Scientist: The target is Immunity protein 10 from Gammaproteobacteria, or possibly one domain of it. Its site spans strands, loops and a helical stretch, mixing hydrophobic and acidic side chains.

The target sequence: MGTFAFEAKSVAIEQPVGEFHLVGFADSEFNTNIYLMLQRALEFDDQDVELGMDTYHVEWCGQESSGYGGISQFVLKTNCAEITFSPNTAETLDGLVRLFISFQLSPSEHLALRAALTSIFEGSGCLVVAGA

The starting nanobody, numbered sequentially rather than by an antibody scheme: EVQLVESGGRLVRTGGSLRLSCAASGLTSHLYNMSWFRQAPGKEREVVADIDPVGRSTWHADFVKGRFTISRDNAKNTVYLQMNSLKPEDTAVYYCARIWDTGRRRYYHWGQGTQVTVSS

Predicted structure:
Amino acid sequence: MGTFAFEAKSVAIEQPVGEFHLVGFADSEFNTNIYLMLQRALEFDDQDVELGMDTYHVEWCGQESSGYGGISQFVLKTNCAEITFSPNTAETLDGLVRLFISFQLSPSEHLALRAALTSIFEGSGCLVVAGA
Amino acid sequence: EVQLVESGGRLVRTGGSLRLSCAASGLTSHLYNMSWFRQAPGKEREVVADIDPVGRSTWHADFVKGRFTISRDNAKNTVYLQMNSLKPEDTAVYYCARIWDTGRRRYYHWGQGTQVTVSS
């Protein structure tokens, strides 16, 4: 598998007060087959820390292809994202090493996406914003 | 604000069928995992079924396997629970709830519930 690319016709950005952060990229608004979903809780309990779940959650095209952390680099550009996964995470995500997602966002939507990703990747050091 | 509204619960005879609906509003996308739960009088809530954002991956509890089926219609932002071969022990208030990750099964946004009563 290794490398995959798709166009996100739907980009979901949710940051409900006091709950969680979510960014989702989907190939369709209603008939989705391909998606990446990134989520992060606002708070972590002792069990989360013990089990290594005190970071963002990644879900790739199904609950079976999911895990915590594991993005070594997320490059956010104006009209696309380039994502590199760590080797251990790639095994969990059915061999996905590199993911390219293209999209069309207004400037205000892009700013919201950047803010949400900054929150999701807090403490991870993997987010790179090109052309900031 | 996010709201989940369950509907379709009613009185039905043993062996009957019902379809429950969970209509979501206030969400900007269908990218959410969803669970159905139930709670019978004097009992703790128990998980009945889960469904992923696209409706491809599902899970059902053993006590309903083969009888209940979870599904979704993303154009309507609605998740369904088809219940067949109903038994009196299926009598409960049924709730839907959003799950945000599958590792720890953290539940956000709960519905108000819909009552299902199965008579002999």
């Amino acid at each position: 598998m290794g490398t995959f690319a798709f166009e996100a016709k739907s980009v979901a950005i949710e940051q409900p007060v006091g709950e969680f952060h979510l960014v989702g990229f989907a190939d369709s608004e209603f008939n989705t087959n391909i998606y990446l979903m990134l989520q992060r809780a606002l708070e972590f309990d002792d069990q989360d820390v013990e089990l290594g779940m005190d970071t963002y959650h990644v879900e790739w095209c199904g609950q079976e292809s999911s895990g915590y952390g594991g993005i070594s680099q997320f490059v956010l550009k104006t009209n696309c994202a380039e994502i590199t996964f760590s080797p251990n995470t790639a095994e969990t995500l059915d061999g996905l090493v590199r993911l390219f997602i293209s999209f069309q966002l207004s400037p205000s939507e892009h700013l919201a996406l950047r803010a949400a990703l900054t929150s999701i990747f807090e403490g991870s050091g993997c987010l790179v914003v090109a052309g900031a | 604000e996010v709201q989940l509204v369950e509907s379709g619960g009613r009185l039905v005879r043993t062996g009957g069928s019902l379809r429950l609906s969970c209509a979501a509003s206030g969400l900007t996308s269908h990218l959410y995992n969803m669970s159905w739960f139930r709670q019978a009088p004097g009992k703790e809530r128990e998980v009945v079924a889960d469904i992923d954002p696209v409706g491809r991956s599902t899970w059902h509890a053993d006590f309903v396997k083969g009888r209940f089926t979870i599904s979704r219609d993303n154009a309507k932002n609605t998740v369904y629970l088809q219940m067949n071969s109903l038994k009196p022990e299926d009598t409960a208030v049924y709730y839907c709830a959003r799950i945000w990750d599958t590792g720890r099964r953290r539940y956000y946004h709960w519905g108000q519930g819909t009552q299902v009563t199965v008579s002999s």

Colleague: Every structure and binding effect we discuss is predicted by computation, not measured.

Scientist: What does the mutant L31N+W100Y do?

Colleague: Binder Leu31 in CDR1 rests against target Gly24, Ala26 and Tyr35. Trp100 in CDR3 contacts target Gln39, Arg40, Ala41 and His57, its backbone hydrogen-bonding to Gln39. The mutant scores far below the start, with no reliable pose. Either replacement could cost hydrophobic packing.

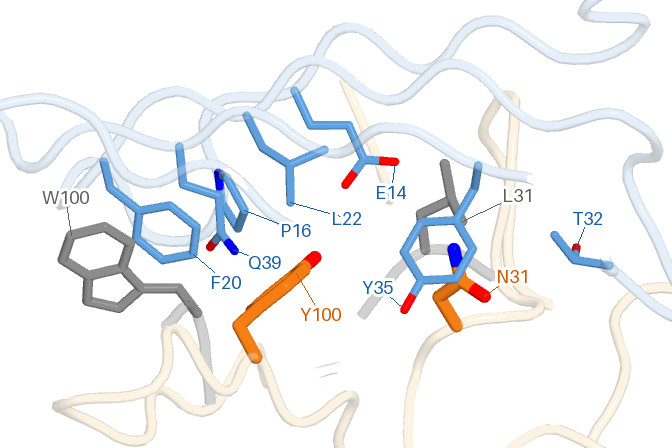
L31N+W100Y near target Phe20, Tyr35 and Gln39, with old side chains gray, new ones orange and target residues blue. Here and below, any dashes link polar atoms that lie close in one sampled model; the text counts only contacts that most of the models share.

Scientist: And L27P+N33S, in CDR1?

Colleague: Leu27 grazes target Glu14, while binder Asn33 hydrogen-bonds to target Glu59 and Gln63. The pair is computed to be unfavorable. Ser33 keeps only the Gln63 bond, and binder His30 loses its hydrogen bonds, although binder Thr28 gains contacts. Serine may be too short, or proline may reshape the loop.

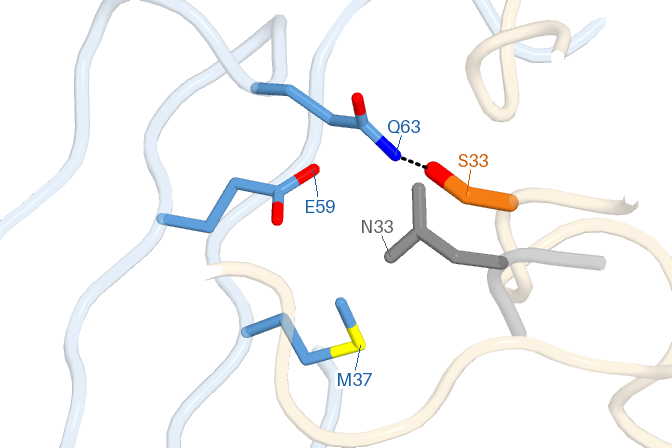
N33S beside target Met37, Glu59 and Gln63.

Scientist: What about V54Y+R104F?

Colleague: Val54 in CDR2 touches target Thr32 and Tyr35. Arg104 in CDR3 forms a salt bridge with target Asp48 and contacts Gln47 and Met53. This mutant is predicted to be strongly deleterious and cannot be placed confidently. Phenylalanine cannot pair with an acid, and tyrosine may crowd its neighbors.

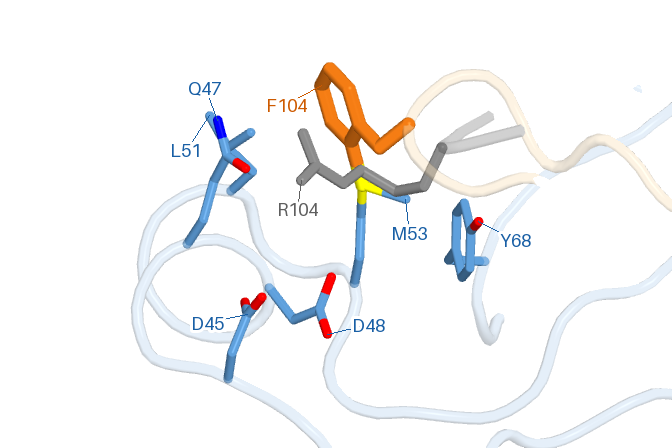
R104F near target Gln47, Asp48 and Met53.

Scientist: How does L31D fare alone?

Colleague: It replaces the leucine lying on target Gly24, Ala26 and Tyr35, and scores far below the start. No dependable pose emerges, probably because burying a carboxylate on that largely nonpolar patch is costly.

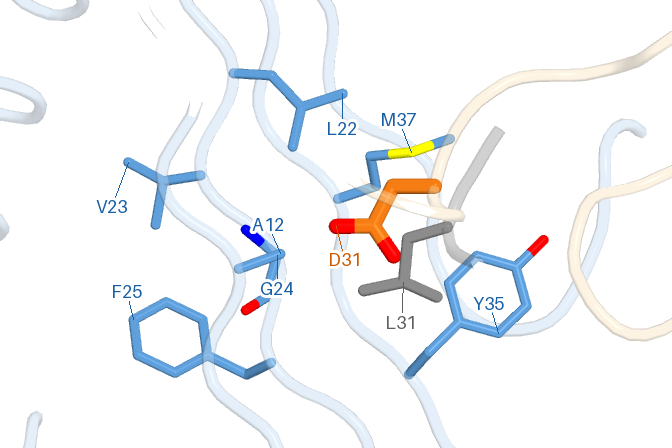
L31D laid onto the starting pose, near target Leu22, Gly24 and Tyr35.

Scientist: And L31N+N33L?

Colleague: In CDR1, Leu31 covers that patch and Asn33 bonds to target Glu59 and Gln63. Swapping them is computed to be highly unfavorable, leaving the pose uncertain. Each site plausibly gets the wrong polarity.

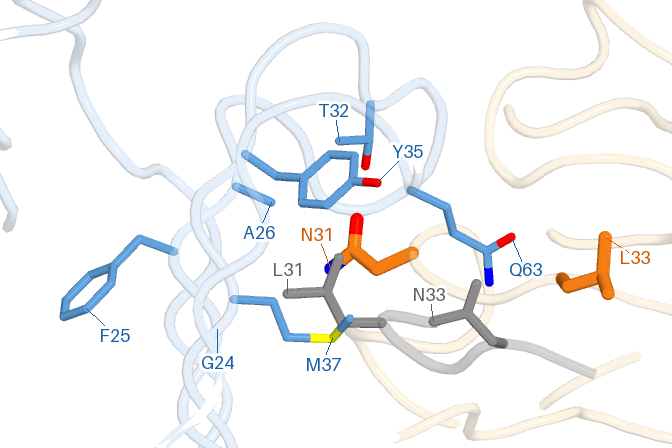
L31N+N33L near target Gly24, Tyr35 and Gln63.

Scientist: What happens with R98K+R106M in CDR3?

Colleague: Arg98 makes a salt bridge to target Glu14, and Arg106 to target Asp48. The mutant scores far below the start, without a trustworthy pose. Methionine removes a charge and lysine shortens the reach, so either could contribute.

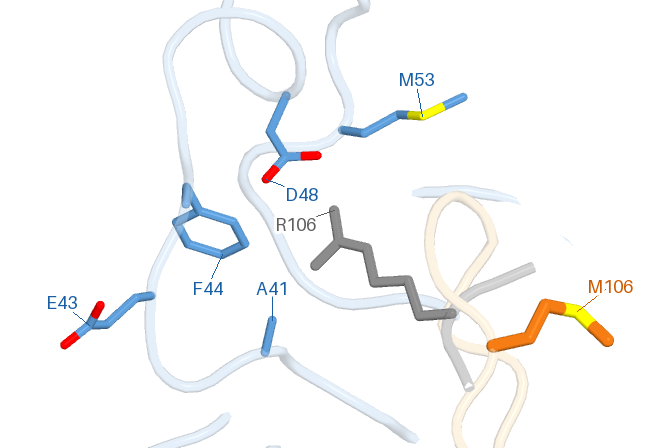
R106M near target Glu43, Phe44 and Asp48.

Scientist: And R56L+W100H+R104Q?

Colleague: Arg56 in CDR2 hydrogen-bonds to the target backbone at Asn33 and Cys61. Binder Trp100 lies along target Gln39 to Ala41, and Arg104 pairs with target Asp48. The combination is predicted to be severely deleterious, with no clear placement. Shedding positive charge against an acidic site may hurt, as may the smaller ring.

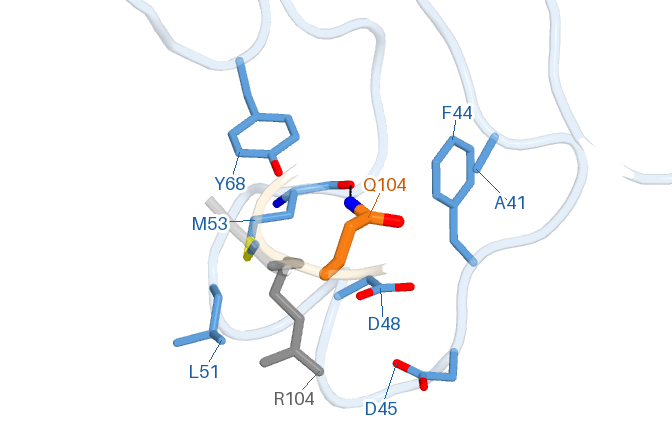
R104Q near target Asp45, Asp48 and Met53.

Scientist: What does N33T+W100N do?

Colleague: Binder Asn33 bonds to target Glu59 and Gln63, and Trp100 covers the strand around target Gln39. This scores far below the start, and the pose is unresolved. Losing the aromatic surface is a plausible cause, though threonine could also miss its partners.

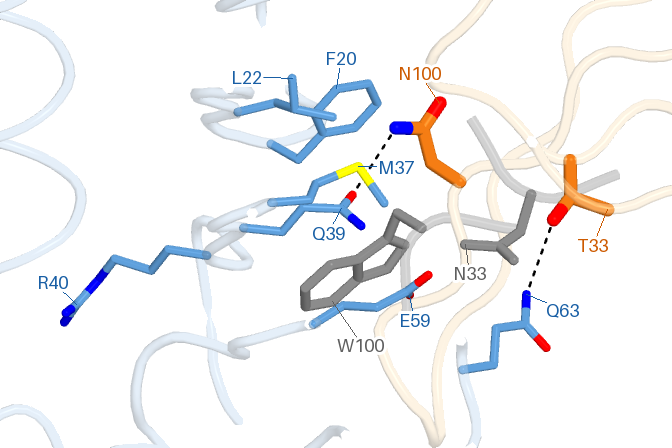
N33T+W100N near target Gln39, Glu59 and Gln63.

Scientist: How about L27K+S29K in CDR1?

Colleague: Both old residues brush target Glu14, and Ser29 also skims target Ala12. The lysines are computed to be very unfavorable, giving no reliable pose. Such faint original contacts don't explain that.

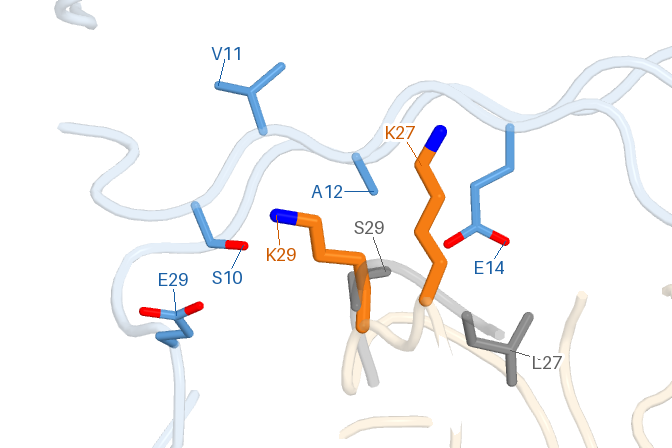
L27K+S29K near target Ala12, Glu14 and Glu29.

Scientist: And W100F alone?

Colleague: The tryptophan touches target Gln39, Arg40, Ala41 and His57. Phenylalanine is predicted to be beneficial, making this the best design so far. It keeps those contacts and the backbone hydrogen bond, so the contacts leave the gain unexplained. Perhaps the smaller ring fits this pose more easily.

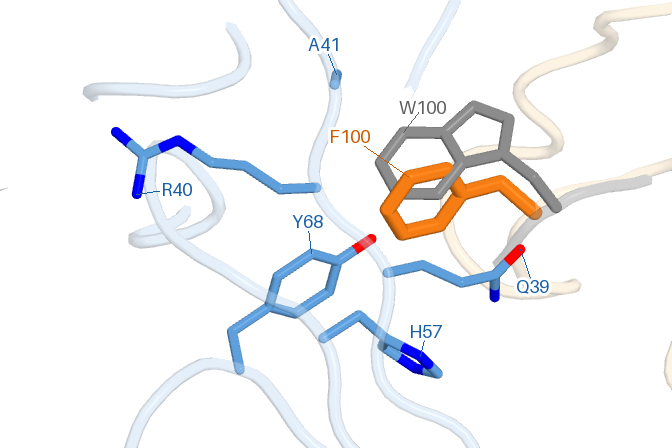
W100F beside target Gln39, Arg40, Ala41 and His57.

Scientist: With Phe100 in place, what does P53V+V54L do?

Colleague: Both CDR2 residues lean on target Tyr35, and Val54 also on target Thr32. The mutant scores above the best design so far, and both replacements are kept. The new residues have the same partners, while binder Arg56 loses its bond to target Asn33 and binder Asp52 approaches the like-charged target Glu64. Better hydrophobic fit might outweigh those costs, but the contacts don't show it.

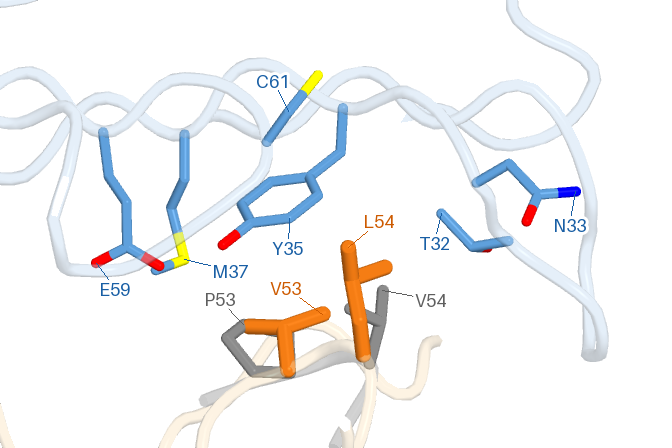
P53V+V54L near target Thr32, Asn33 and Tyr35.

Scientist: What about F100N+H109W in CDR3?

Colleague: Phe100 now contacts target Phe20 and Gln39 to Ala41. His109 hydrogen-bonds to target Glu19 and touches Phe20. The pair is computed to be strongly unfavorable. Asn100 retains only Phe20, Trp109 finds no stable partner, and binder Asp101 loses its packing. The missing ring at 100 may leave the loop unsupported, though either replacement could be responsible.

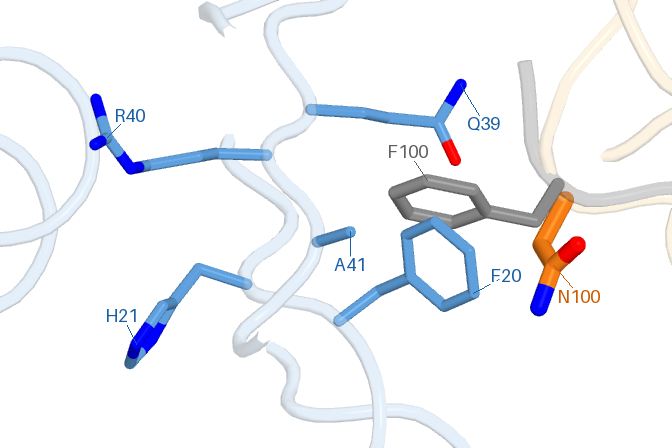
F100N near target Phe20, Gln39 and Ala41.

Scientist: And H30D+V53Y+R98K?

Colleague: His30 in CDR1 hydrogen-bonds to target Thr32 and the Glu29 backbone, Val53 touches target Tyr35, and Arg98 meets target Glu14 and Phe20. The mutant scores far below the best design so far. In a different pose, Asp30 bonds to target Asn31 and Thr32, Tyr53 also reaches target Gln63, and Lys98 keeps the Glu14 salt bridge. Added bulk or negative charge may force a poorer arrangement.

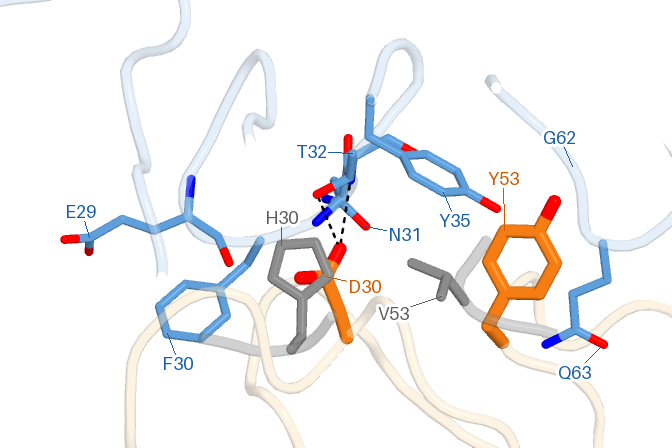
H30D+V53Y near target Phe30, Thr32, Tyr35 and Gln63.

Scientist: How does N33Y+F100W+D101K fare?

Colleague: Binder Asn33 bonds to target Glu59 and Gln63, and Phe100 lies against target Phe20 and Gln39 to Ala41. Asp101 in CDR3 touches target His57 and bonds to Tyr68. Together the replacements are computed to be favorable, and all carry forward.

The pose shifts. Tyr33 lies against Glu59 and Gln63, bonding to the former and to the latter's backbone. The restored Trp100 sits on target Pro16 and Phe20, while Lys101 hardly reaches the target. Binder Thr28 and Ser29 gain bonds to target Glu14 as Arg98 loses its salt bridge. Tyrosine's combined packing and hydrogen bonding may help, as may the more positive charge, but no single replacement can take the credit.

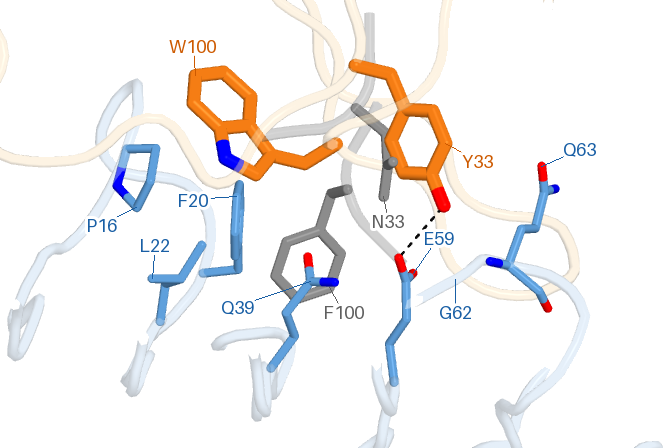
N33Y+F100W near target Pro16, Phe20, Glu59 and Gln63.

Scientist: From there, what does W100Y+Y108R do?

Colleague: In CDR3, Trp100 rests on target Pro16 and Phe20, and Tyr108 only skims target Val17. This mutant is predicted to be strongly deleterious. Tyr100 keeps both partners, and Arg108 has no lasting contact. Binder Arg98 regains its salt bridge, but binder Tyr33 and Ala75 lose bonds to the target backbone. The cost may lie in that wider rearrangement.

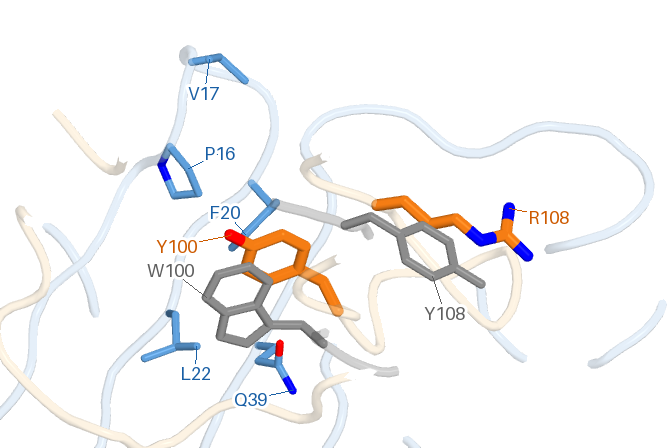
W100Y+Y108R near target Pro16, Val17 and Phe20.

Scientist: And S29R+R104S?

Colleague: Binder Ser29 bonds to target Glu14. Arg104 forms salt bridges with target Asp45 and Asp48 and contacts Gln47 and Met53. The mutant scores below the best design so far. Arg29 reaches target Ser10 and Ala12, and Ser104 hydrogen-bonds to Gln47 and Asp48. Those bonds probably fail to make up for the salt bridges, though CDR1 also loses contacts at Thr28 and His30.

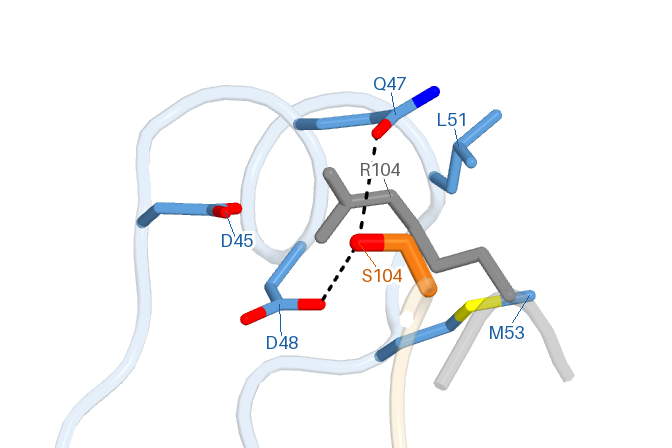
R104S near target Asp45, Gln47 and Asp48.

Scientist: Which design is best overall?

Colleague: The one carrying N33Y+P53V+V54L+D101K, with position 100 back to tryptophan. It scores far above the start, and its interface is predicted with confidence.

Its sequence: EVQLVESGGRLVRTGGSLRLSCAASGLTSHLYYMSWFRQAPGKEREVVADIDVLGRSTWHADFVKGRFTISRDNAKNTVYLQMNSLKPEDTAVYYCARIWKTGRRRYYHWGQGTQVTVSS

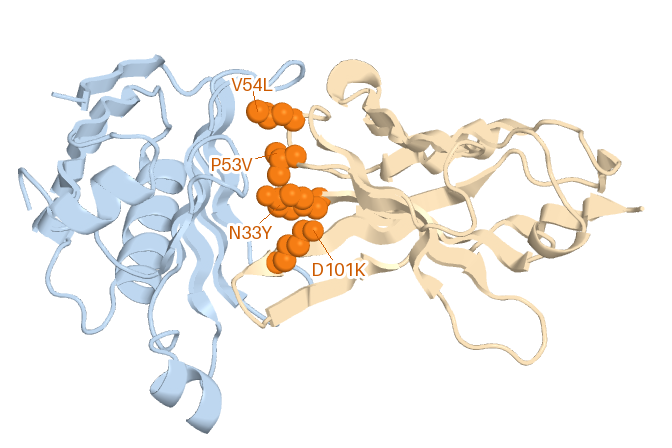
The whole final complex, target pale blue and binder pale orange, with side chains that differ from the start as orange spheres.

Scientist: So what does this target want from a binder?

Colleague: The predictions favor aliphatic side chains at binder positions 31, 53 and 54, around target Tyr35. They favor phenylalanine or tryptophan at 100, near target Phe20, and a residue at 33 that hydrogen-bonds to both target Glu59 and Gln63, as tyrosine does. In the best design, binder Arg104 and Arg105 meet the acidic patch around target Asp48, while binder Thr28, Ser29, His30 and Arg56 add hydrogen bonds.

The clearest thing to avoid is aspartate at 31. Mutants with asparagine at 31, with tyrosine, histidine or asparagine at 100, or without arginine at 98 or 104 are also predicted to be deleterious, though each carries other replacements, so those warnings are less certain.